# Fitting a helical minibinder to a proline-tRNA ligase domain

The starting design is a 65-residue minibinder that lays its third helix against the target, with support from its second. The target is a proline-tRNA ligase class II C-terminal domain-containing protein, possibly just one domain of it.

Target sequence: MTIARRDTSERYVVKEEKVVETVQQLLEAIQNNLFNKAKKFLEGMITPVKTYEEFKQVLKEKGGFIKASWCGSRECEEKIKEETSATIRLIPFEREEPFSNCIYCGREAKEVVYFAKSY

Starting design: QNYFRRAAALIEEIFRLARKGGDKKRMRELFKELREAMKEMRRNGEKEDYEFLEPFFLLADMLAA

This is the structural model for those sequences.
């Protein structure tokens, strides 16, 4: 602590800055812990799939979120919705490298997205 | 236009409603607003805020389902 005494006032100001800094660090640590707990819980709810048969089977038997490669076509999203009731729920901020062709049409995928049943 | 604050507030309200035996219709309405806020953060390039909220967004989606 570089408490420079300009009497009690200056010392208290420096001390308050250290307390504020410490509280900010604690709040960041709490936020990180909550984030990690949420991600860990979700790990069991997210199933990556490479084929439309897997997609349908996971929705039927397990449910939850499905991580799949998609060509970017709304037509494919609409057909998946018509056939399975699933829609895209989230598109990750960073484009993930597709790990299969489009889950529905089999053409080149452009994105990796999360599907779940729509109610 | 602070989409992060809006999205965080919507997530909190969805969680609050779910804890009280939740009005599903209200939660789904709030979730639609949350989706739009998330889309805007992505469009605006707000990477860190978007990625921080992703797991909470998915949890809110499950609760509103």
């Amino acid at each position: 602590m570089t408490i420079a005494r300009r009497d009690t006032s200056e010392r208290y100001v420096v001390k308050e800055e250290k307390v504020v800094e410490t509280v900010q660090q604690l709040l960041e640590a709490i936020q990180n812990n909550l984030f990690n707990k949420a991600k860990k819980f979700l790990e069991g709810m997210i199933t990556p799939v490479k084929t439309y048969e897997e997609f349908k089977q996971v929705l039927k038997e397990k449910g939850g979120f499905i991580k799949a490669s998609w060509c970017g076509s709304r037509e494919c999203e609409e057909k998946i919705k018509e056939e399975t009731s699933a829609t895209i729920r989230l598109i990750p901020f960073e484009r993930e490298e597709p790990f299969s062709n489009c889950i529905y049409c089999g053409r080149e995928a452009k994105e990796v997205v999360y599907f779940a049943k729509s109610y | 236009q602070n989409y992060f604050r809006r999205a965080a507030a919507l997530i909190e309200e969805i969680f609050r409603l779910a804890r009280k035996g939740g009005d599903k219709k209200r939660m789904r309405e709030l979730f639609k607003e949350l989706r739009e806020a998330m889309k805007e953060m992505r469009r605006n390039g707000e990477k860190e805020d978007y990625e921080f909220l992703e797991p909470f967004f998915l949890l809110a989606d499950m609760l509103a389902a």

All structures and binding changes here are computed predictions, not experimental observations.

Binder F52, P55, F56 and L59 rest on a helical stretch of the target running from Q31 to L42, while binder L58 reaches target strand residues F65, L90 and Y114. Binder R42, K47, Y50 and E54 meet the target's I91–E94 loop, and binder D61 forms a salt bridge with target R89.

Each mutant alters the binder and is compared with the template, the best design so far. Its mutations carry forward only if it becomes the new template.

## Mutant 1

Which way does predicted affinity move with E to P at position 54 and D to F at position 61?

Prediction: Sharply downward. In the template, E54 hydrogen-bonds to the backbone of target F93, and D61 pairs with target R89. The mutant has no reliable placement. Proline may distort helix 3, and phenylalanine cannot form the salt bridge.

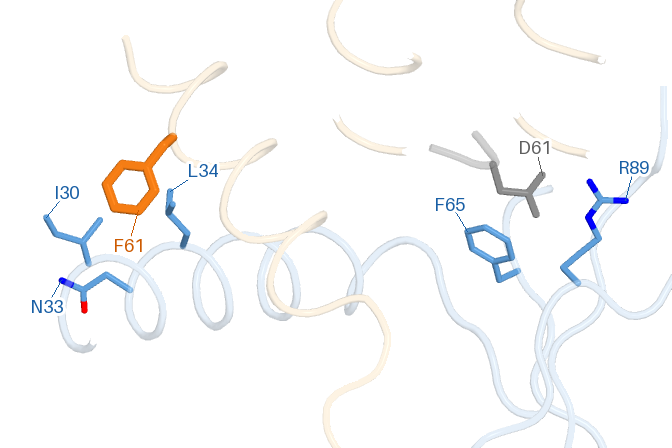
D to F at position 61 on the template's pose near target F65 and R89, with the old side chain gray, the new orange and target residues blue. Throughout, dashed lines are the polar contacts of just the one model drawn; the discussion ignores those that don't recur across predictions.

## Mutant 2

With F to M at position 52 and D to E at position 61, does the binder retain less predicted affinity than the template?

Prediction: Yes, far less. No dependable bound arrangement emerges. Methionine may fit target Q31 and F35 less well than the aromatic ring, or the longer acid may sit badly against target R89.

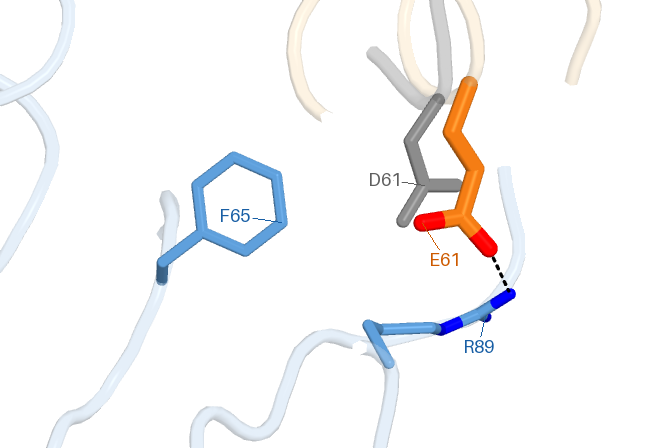
D to E at position 61, beside target F65 and R89.

## Mutant 3

Are E to M at position 54 and L to V at position 59 expected to tighten binding?

Prediction: No, binding loosens. Binder M54 still touches target L90 but loses the hydrogen bond to target F93. The shorter V59 keeps target L42 while giving up A38 and F41. New contacts from helix 1 to target T2 and I3 apparently do not compensate.

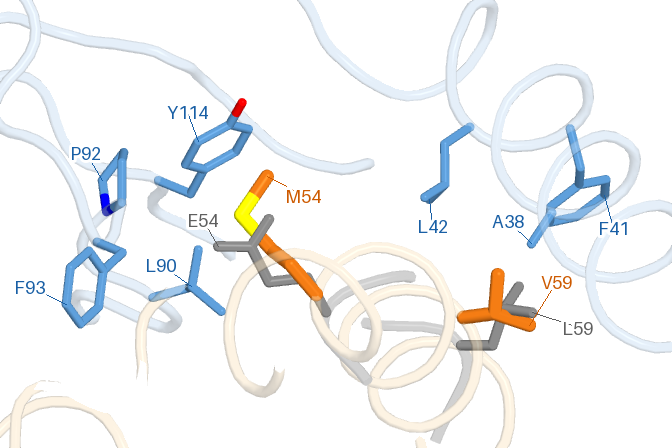
E to M at position 54 and L to V at position 59, with target A38, F41, L42, L90 and F93.

## Mutant 4

How is modelled recognition affected by K to T at position 47, F to D at 52, E to W at 54 and D to I at 61?

Prediction: It suffers greatly. The binder cannot be placed with confidence. The mutations remove the charged partners of target E94 and R89, the ring against target F35 and the acid bonded to target F93; any could matter.

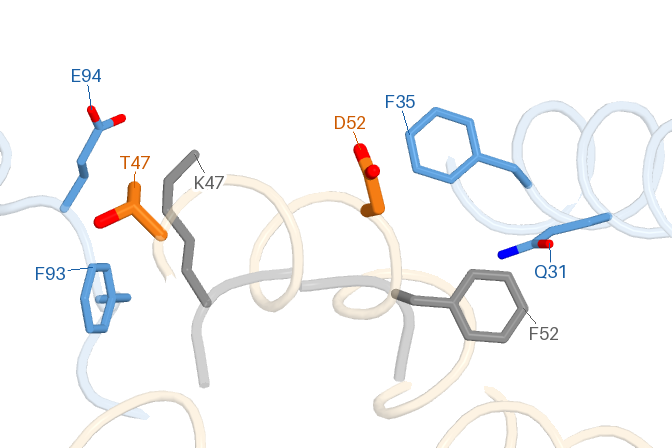
K to T at position 47 and F to D at position 52, with target Q31, F35, F93 and E94.

## Mutant 5

Does the mutant with E to F at position 46 and L to V at position 58 outperform the template in predicted binding?

Prediction: No, it underperforms badly, and its placement is uncertain. In the template, loop residue E46 only grazes target F93, whereas L58 nestles among target L42, F65, L90 and Y114. Valine may be too short for that hydrophobic pocket, though its effect is not isolated.

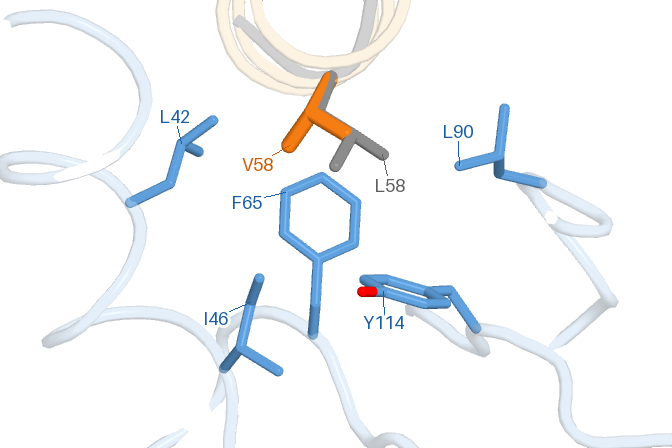
L to V at position 58 on the template's pose, among target L42, F65, L90 and Y114.

## Mutant 6

Where does computed affinity go with K to E at position 20 and F to V at position 57?

Prediction: Upward, making this the new template. Position 20, in helix 1, has no lasting target contact either way, and V57 touches target L90 as F57 does. A large ring seems unnecessary there, but the contacts do not explain the gain.

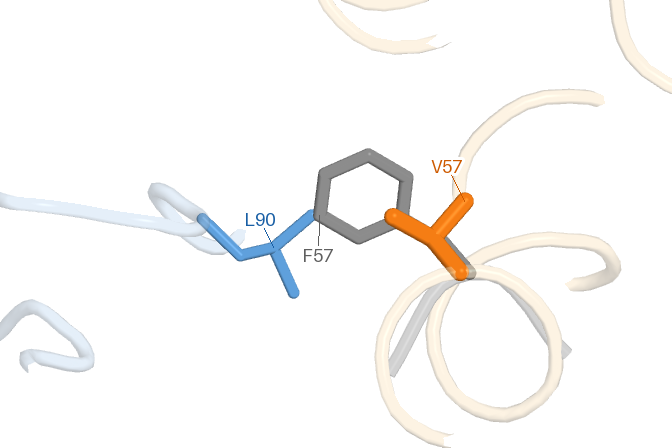
F to V at position 57 beside target L90, with the old binder laid onto the new pose.

## Mutant 7

Do E to Q at position 51 and L to I at position 59 leave less predicted affinity than the template has?

Prediction: No, the mutant holds more and becomes the template. Binder Q51 touches target F93 more lightly than E51 does but removes a negative charge near target E94, plausibly easing repulsion. Binder I59 keeps the packing against target A38, F41 and L42, and binder R42 gains a hydrogen bond to the backbone of target I91. Neither mutation can claim the credit alone.

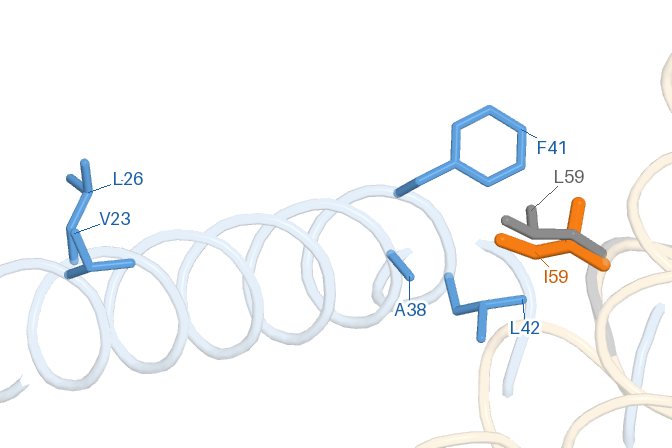
L to I at position 59, beside target A38, F41 and L42.

## Mutant 8

With R to F at position 42 and K to V at position 47, is the binder predicted to hold the target more tightly?

Prediction: No, much less tightly, and it finds no convincing seat. Template R42 hydrogen-bonds to the backbone of target I91 and P92, while binder K47 pairs with target E94. Hydrophobic replacements can supply neither interaction, which probably releases this loop.

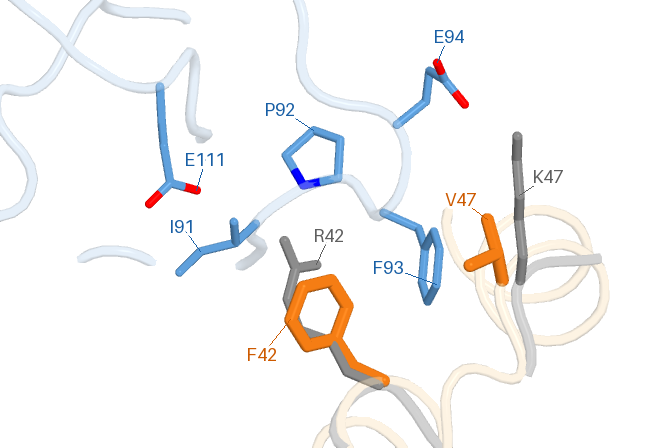
R to F at position 42 and K to V at position 47 on the template's pose, along target I91–E94.

## Mutant 9

What do R to E at position 42 and P to E at position 55 do to modelled recognition?

Prediction: Recognition suffers severely. Binder E42 lets go of the target loop. Binder E55 forms a salt bridge with target K39 but loses proline's packing on target F35 and A38. The binder shifts, and its F52 leaves target Q31 and F35. The new charge pair appears a poor trade.

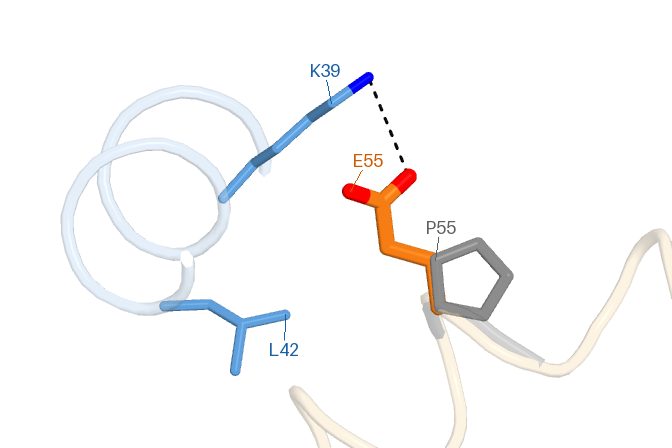
P to E at position 55 near target K39 and L42, with the old binder laid onto the new pose.

## Mutant 10

Is it fair to say that F to M at position 31 and M to L at position 41 beat the template in predicted binding?

Prediction: No, the mutant underperforms. Both helix 2 positions are peripheral: M31 brushes target Y119 but no longer R89, and binder L41 just reaches target F93. Binder R35 switches its hydrogen bond from the backbone of target I88 to Y119. These small changes offer no clear cause.

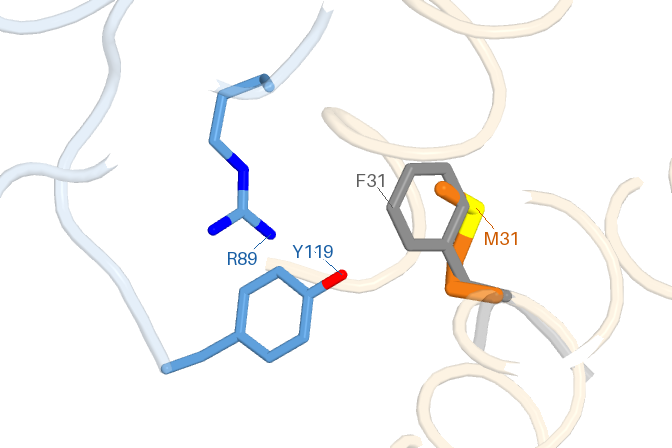
F to M at position 31, near target R89 and Y119.

## Mutant 11

In which direction do R to F at position 42 and M to W at position 62 move predicted affinity?

Prediction: Downward. Binder F42 still touches target F93 but cannot make arginine's backbone hydrogen bonds. Binder W62 keeps target M45 and F65 yet loses F41. Aromatic bulk seems not to replace the more specific fit.

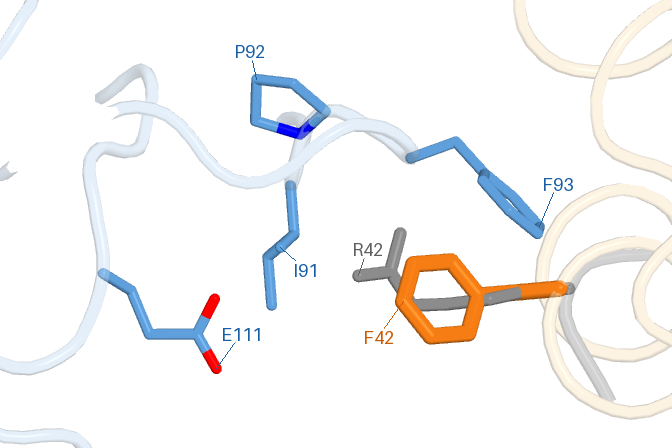
R to F at position 42, with target I91, P92, F93 and E111.

## Mutant 12

Is less computed affinity retained with R to E at position 6, D to S at 23, F to M at 31 and D to E at 49?

Prediction: No, more, and all four enter the template. None of the new residues touches the target steadily, and binder R35 loses its hydrogen bond to target I88, so contacts leave the gain unexplained. Binder M31 also appears in the weaker mutant 10, a reminder that a group's outcome cannot be assigned to each member.

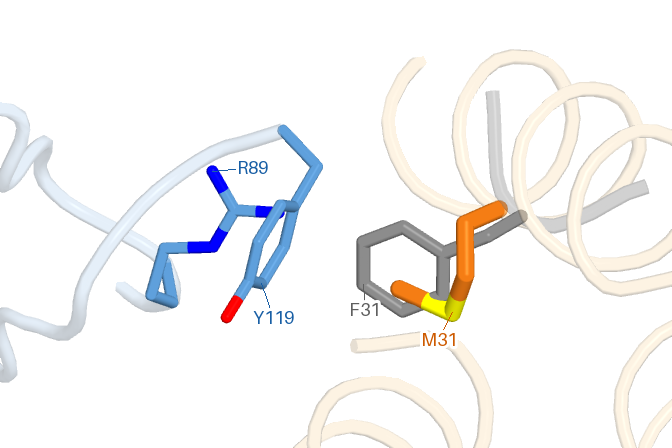
F to M at position 31, with target R89 and Y119.

## Mutant 13

Is tighter binding expected from F to L at position 56 and M to I at position 62?

Prediction: No, far looser binding. Binder I62 keeps methionine's contacts with target F41, M45 and F65, but binder L56 loses the ring's hold on target L34, F35 and A38. Binder R42 also loses its hydrogen bonds to the target loop. The missing ring is the likelier cause, though it is not tested alone.

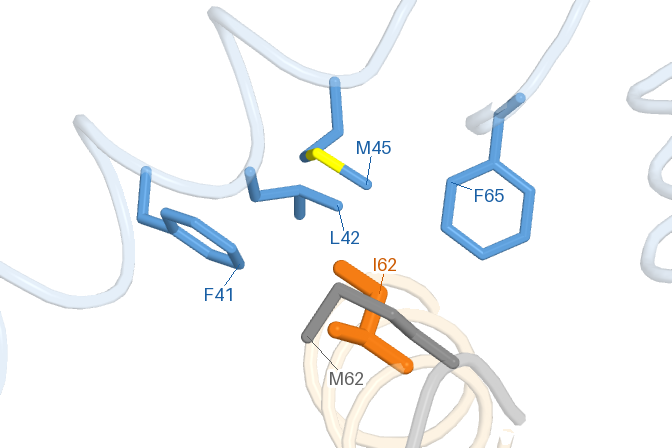
M to I at position 62, among target F41, L42, M45 and F65.

## Mutant 14

How does predicted recognition respond to R to M at position 28, K to F at 47, F to Y at 52 and L to F at 58?

Prediction: It deteriorates steeply, leaving no trustworthy complex. In the template, R28 touches target Y119 and F52 touches target Q31 and F35. Besides altering these, the mutations remove the lysine paired with target E94 and may crowd the pocket around binder position 58.

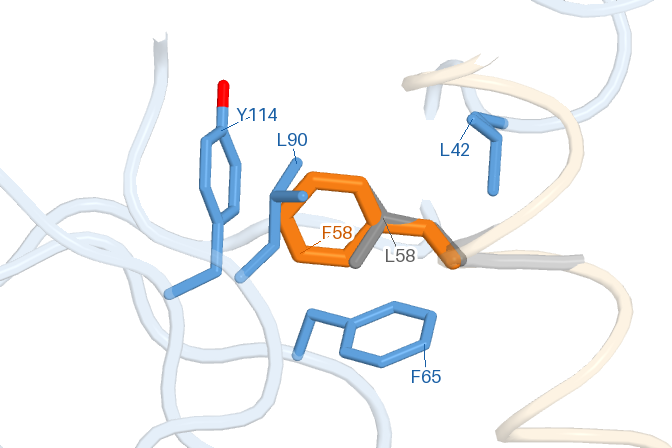
L to F at position 58 on the template's pose, among target L42, F65, L90 and Y114.

## Mutant 15

Does the mutant with K to V at position 47 and L to M at position 58 surpass the template in modelled binding?

Prediction: No, it falls short. Binder V47 keeps target F93 but loses the salt bridge to target E94. Binder M58 retains leucine's partners and adds target I46, while binder Y50 loses packing on target L90 and P92. The extra reach apparently cannot offset a weaker hold on the loop.

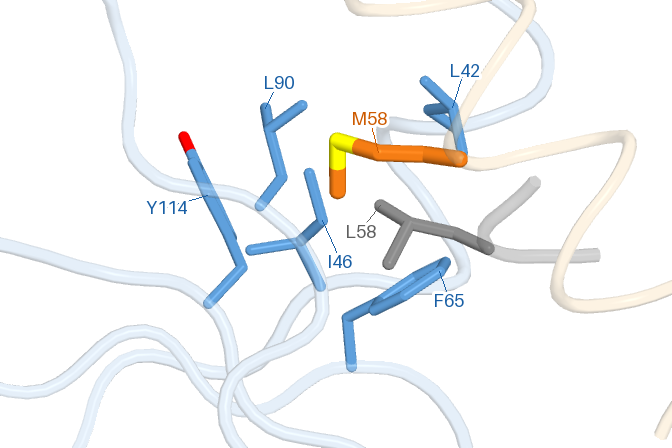
L to M at position 58, among target L42, I46, F65, L90 and Y114.

## Mutant 16

Which way does expected affinity move with R to M at position 28, F to S at 52, E to W at 54 and L to V at 58?

Prediction: Far downward, with the bound geometry unresolved. Smaller side chains at binder positions 52 and 58 probably leave hydrophobic target surface uncovered, and tryptophan cannot mimic glutamate's hydrogen bond to target F93.

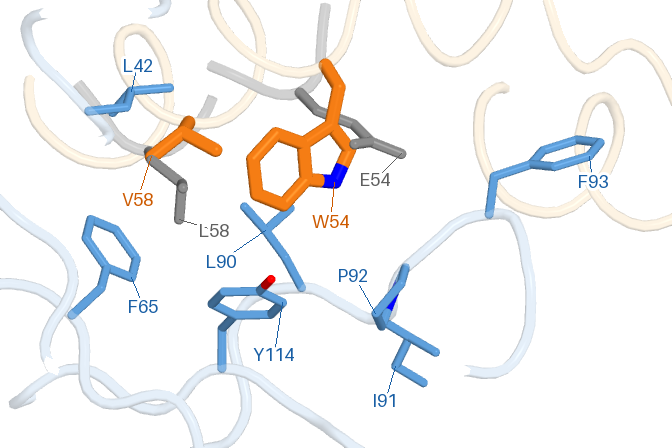
E to W at position 54 and L to V at position 58, with target L42, F65, L90, F93 and Y114.

## Mutant 17

Does predicted affinity end up lower with I to W at position 59, D to L at 61, M to L at 62 and A to Y at 65?

Prediction: Yes, much lower, and no credible placement is found. The template's residues here cover target A38, F41, L42, M45, F65, R89 and Y119. Leucine cannot form the salt bridge to target R89, and the new rings may be too bulky.

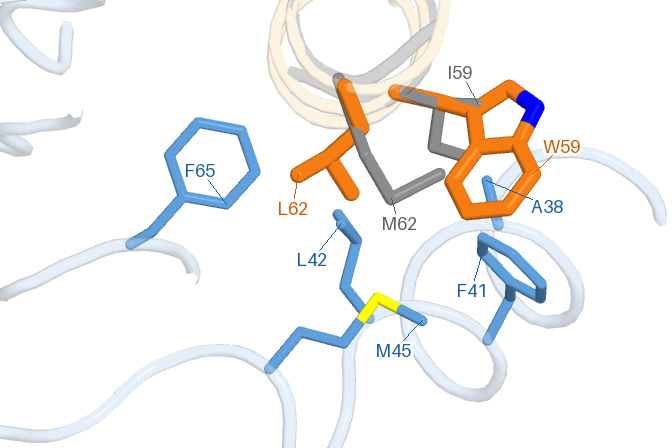
I to W at position 59 and M to L at position 62 on the template's pose, with target A38, F41, L42, M45 and F65.

## Mutant 18

With R to A at position 5 and M to L at position 38, is modelled binding tighter than the template's?

Prediction: Yes, tighter, and both mutations are kept. Binder position 5 makes no steady contact either way, and L38 gives up methionine's faint touch on target L90. Binder R42 even loses its salt bridge to target E111. A benefit within the binder's own fold is possible, but the contacts give no explanation.

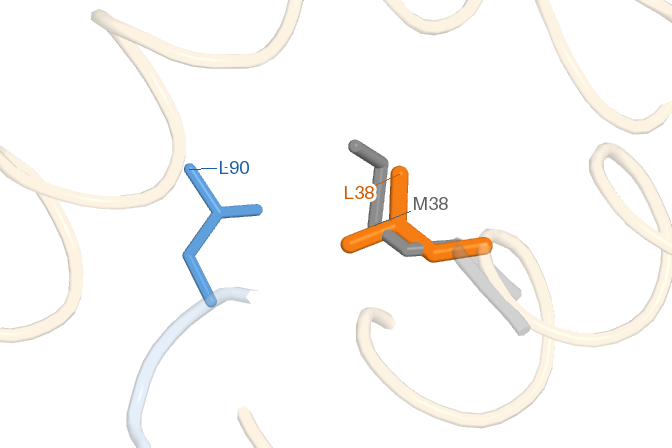
M to L at position 38, near target L90.

## Mutant 19

What happens to computed recognition with R to L at position 35 and P to M at position 55?

Prediction: It suffers heavily. Binder L35 replaces a like charge near target R89 with packing, but binder M55 trades target A38 and K39 for L42. The binder shifts, and its R42 loses the hydrogen bonds to the target loop. As in mutant 9, replacing proline accompanies a shift, suggesting that its compact ring helps seat the helix.

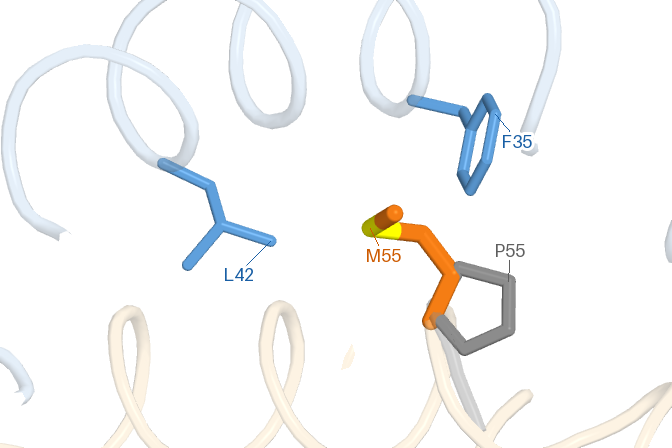
P to M at position 55 near target F35 and L42, with the old binder laid onto the new pose.

## What the target wants from a binder

The best design is mutant 18, predicted to bind far better than the start. It combines the mutations of mutants 6, 7, 12 and 18.

Final design: QNYFAEAAALIEEIFRLAREGGSKKRMRELMKELREALKEMRRNGEKEEYQFLEPFVLIADMLAA

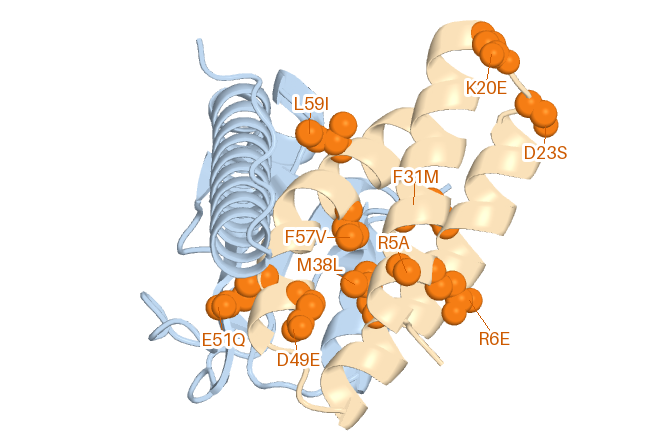
The final complex, with the target pale blue, the binder pale orange and side chains that differ from the start as orange spheres.

Because mutations always come in groups, preferences at single positions are inferences. The predictions favor a closely fitted hydrophobic face on binder helix 3: phenylalanines at 52 and 56 and proline at 55 around target F35, leucine at 58 in the pocket by target F65 and L90, isoleucine or leucine at 59, and methionine at 62.

Around that face, they favor polar anchors: binder R42, Y50 and E54 hydrogen-bonding to the backbone of target I91–F93, binder K47 pairing with target E94, and binder D61 with target R89. Gains accompany changes that spare these anchors, including a neutral residue at binder position 51, a smaller one at 57 and substitutions away from the interface.

The predictions argue against swapping the polar anchors for hydrophobic residues, replacing the binder's P55, or shrinking or enlarging the side chains at the center of its hydrophobic face.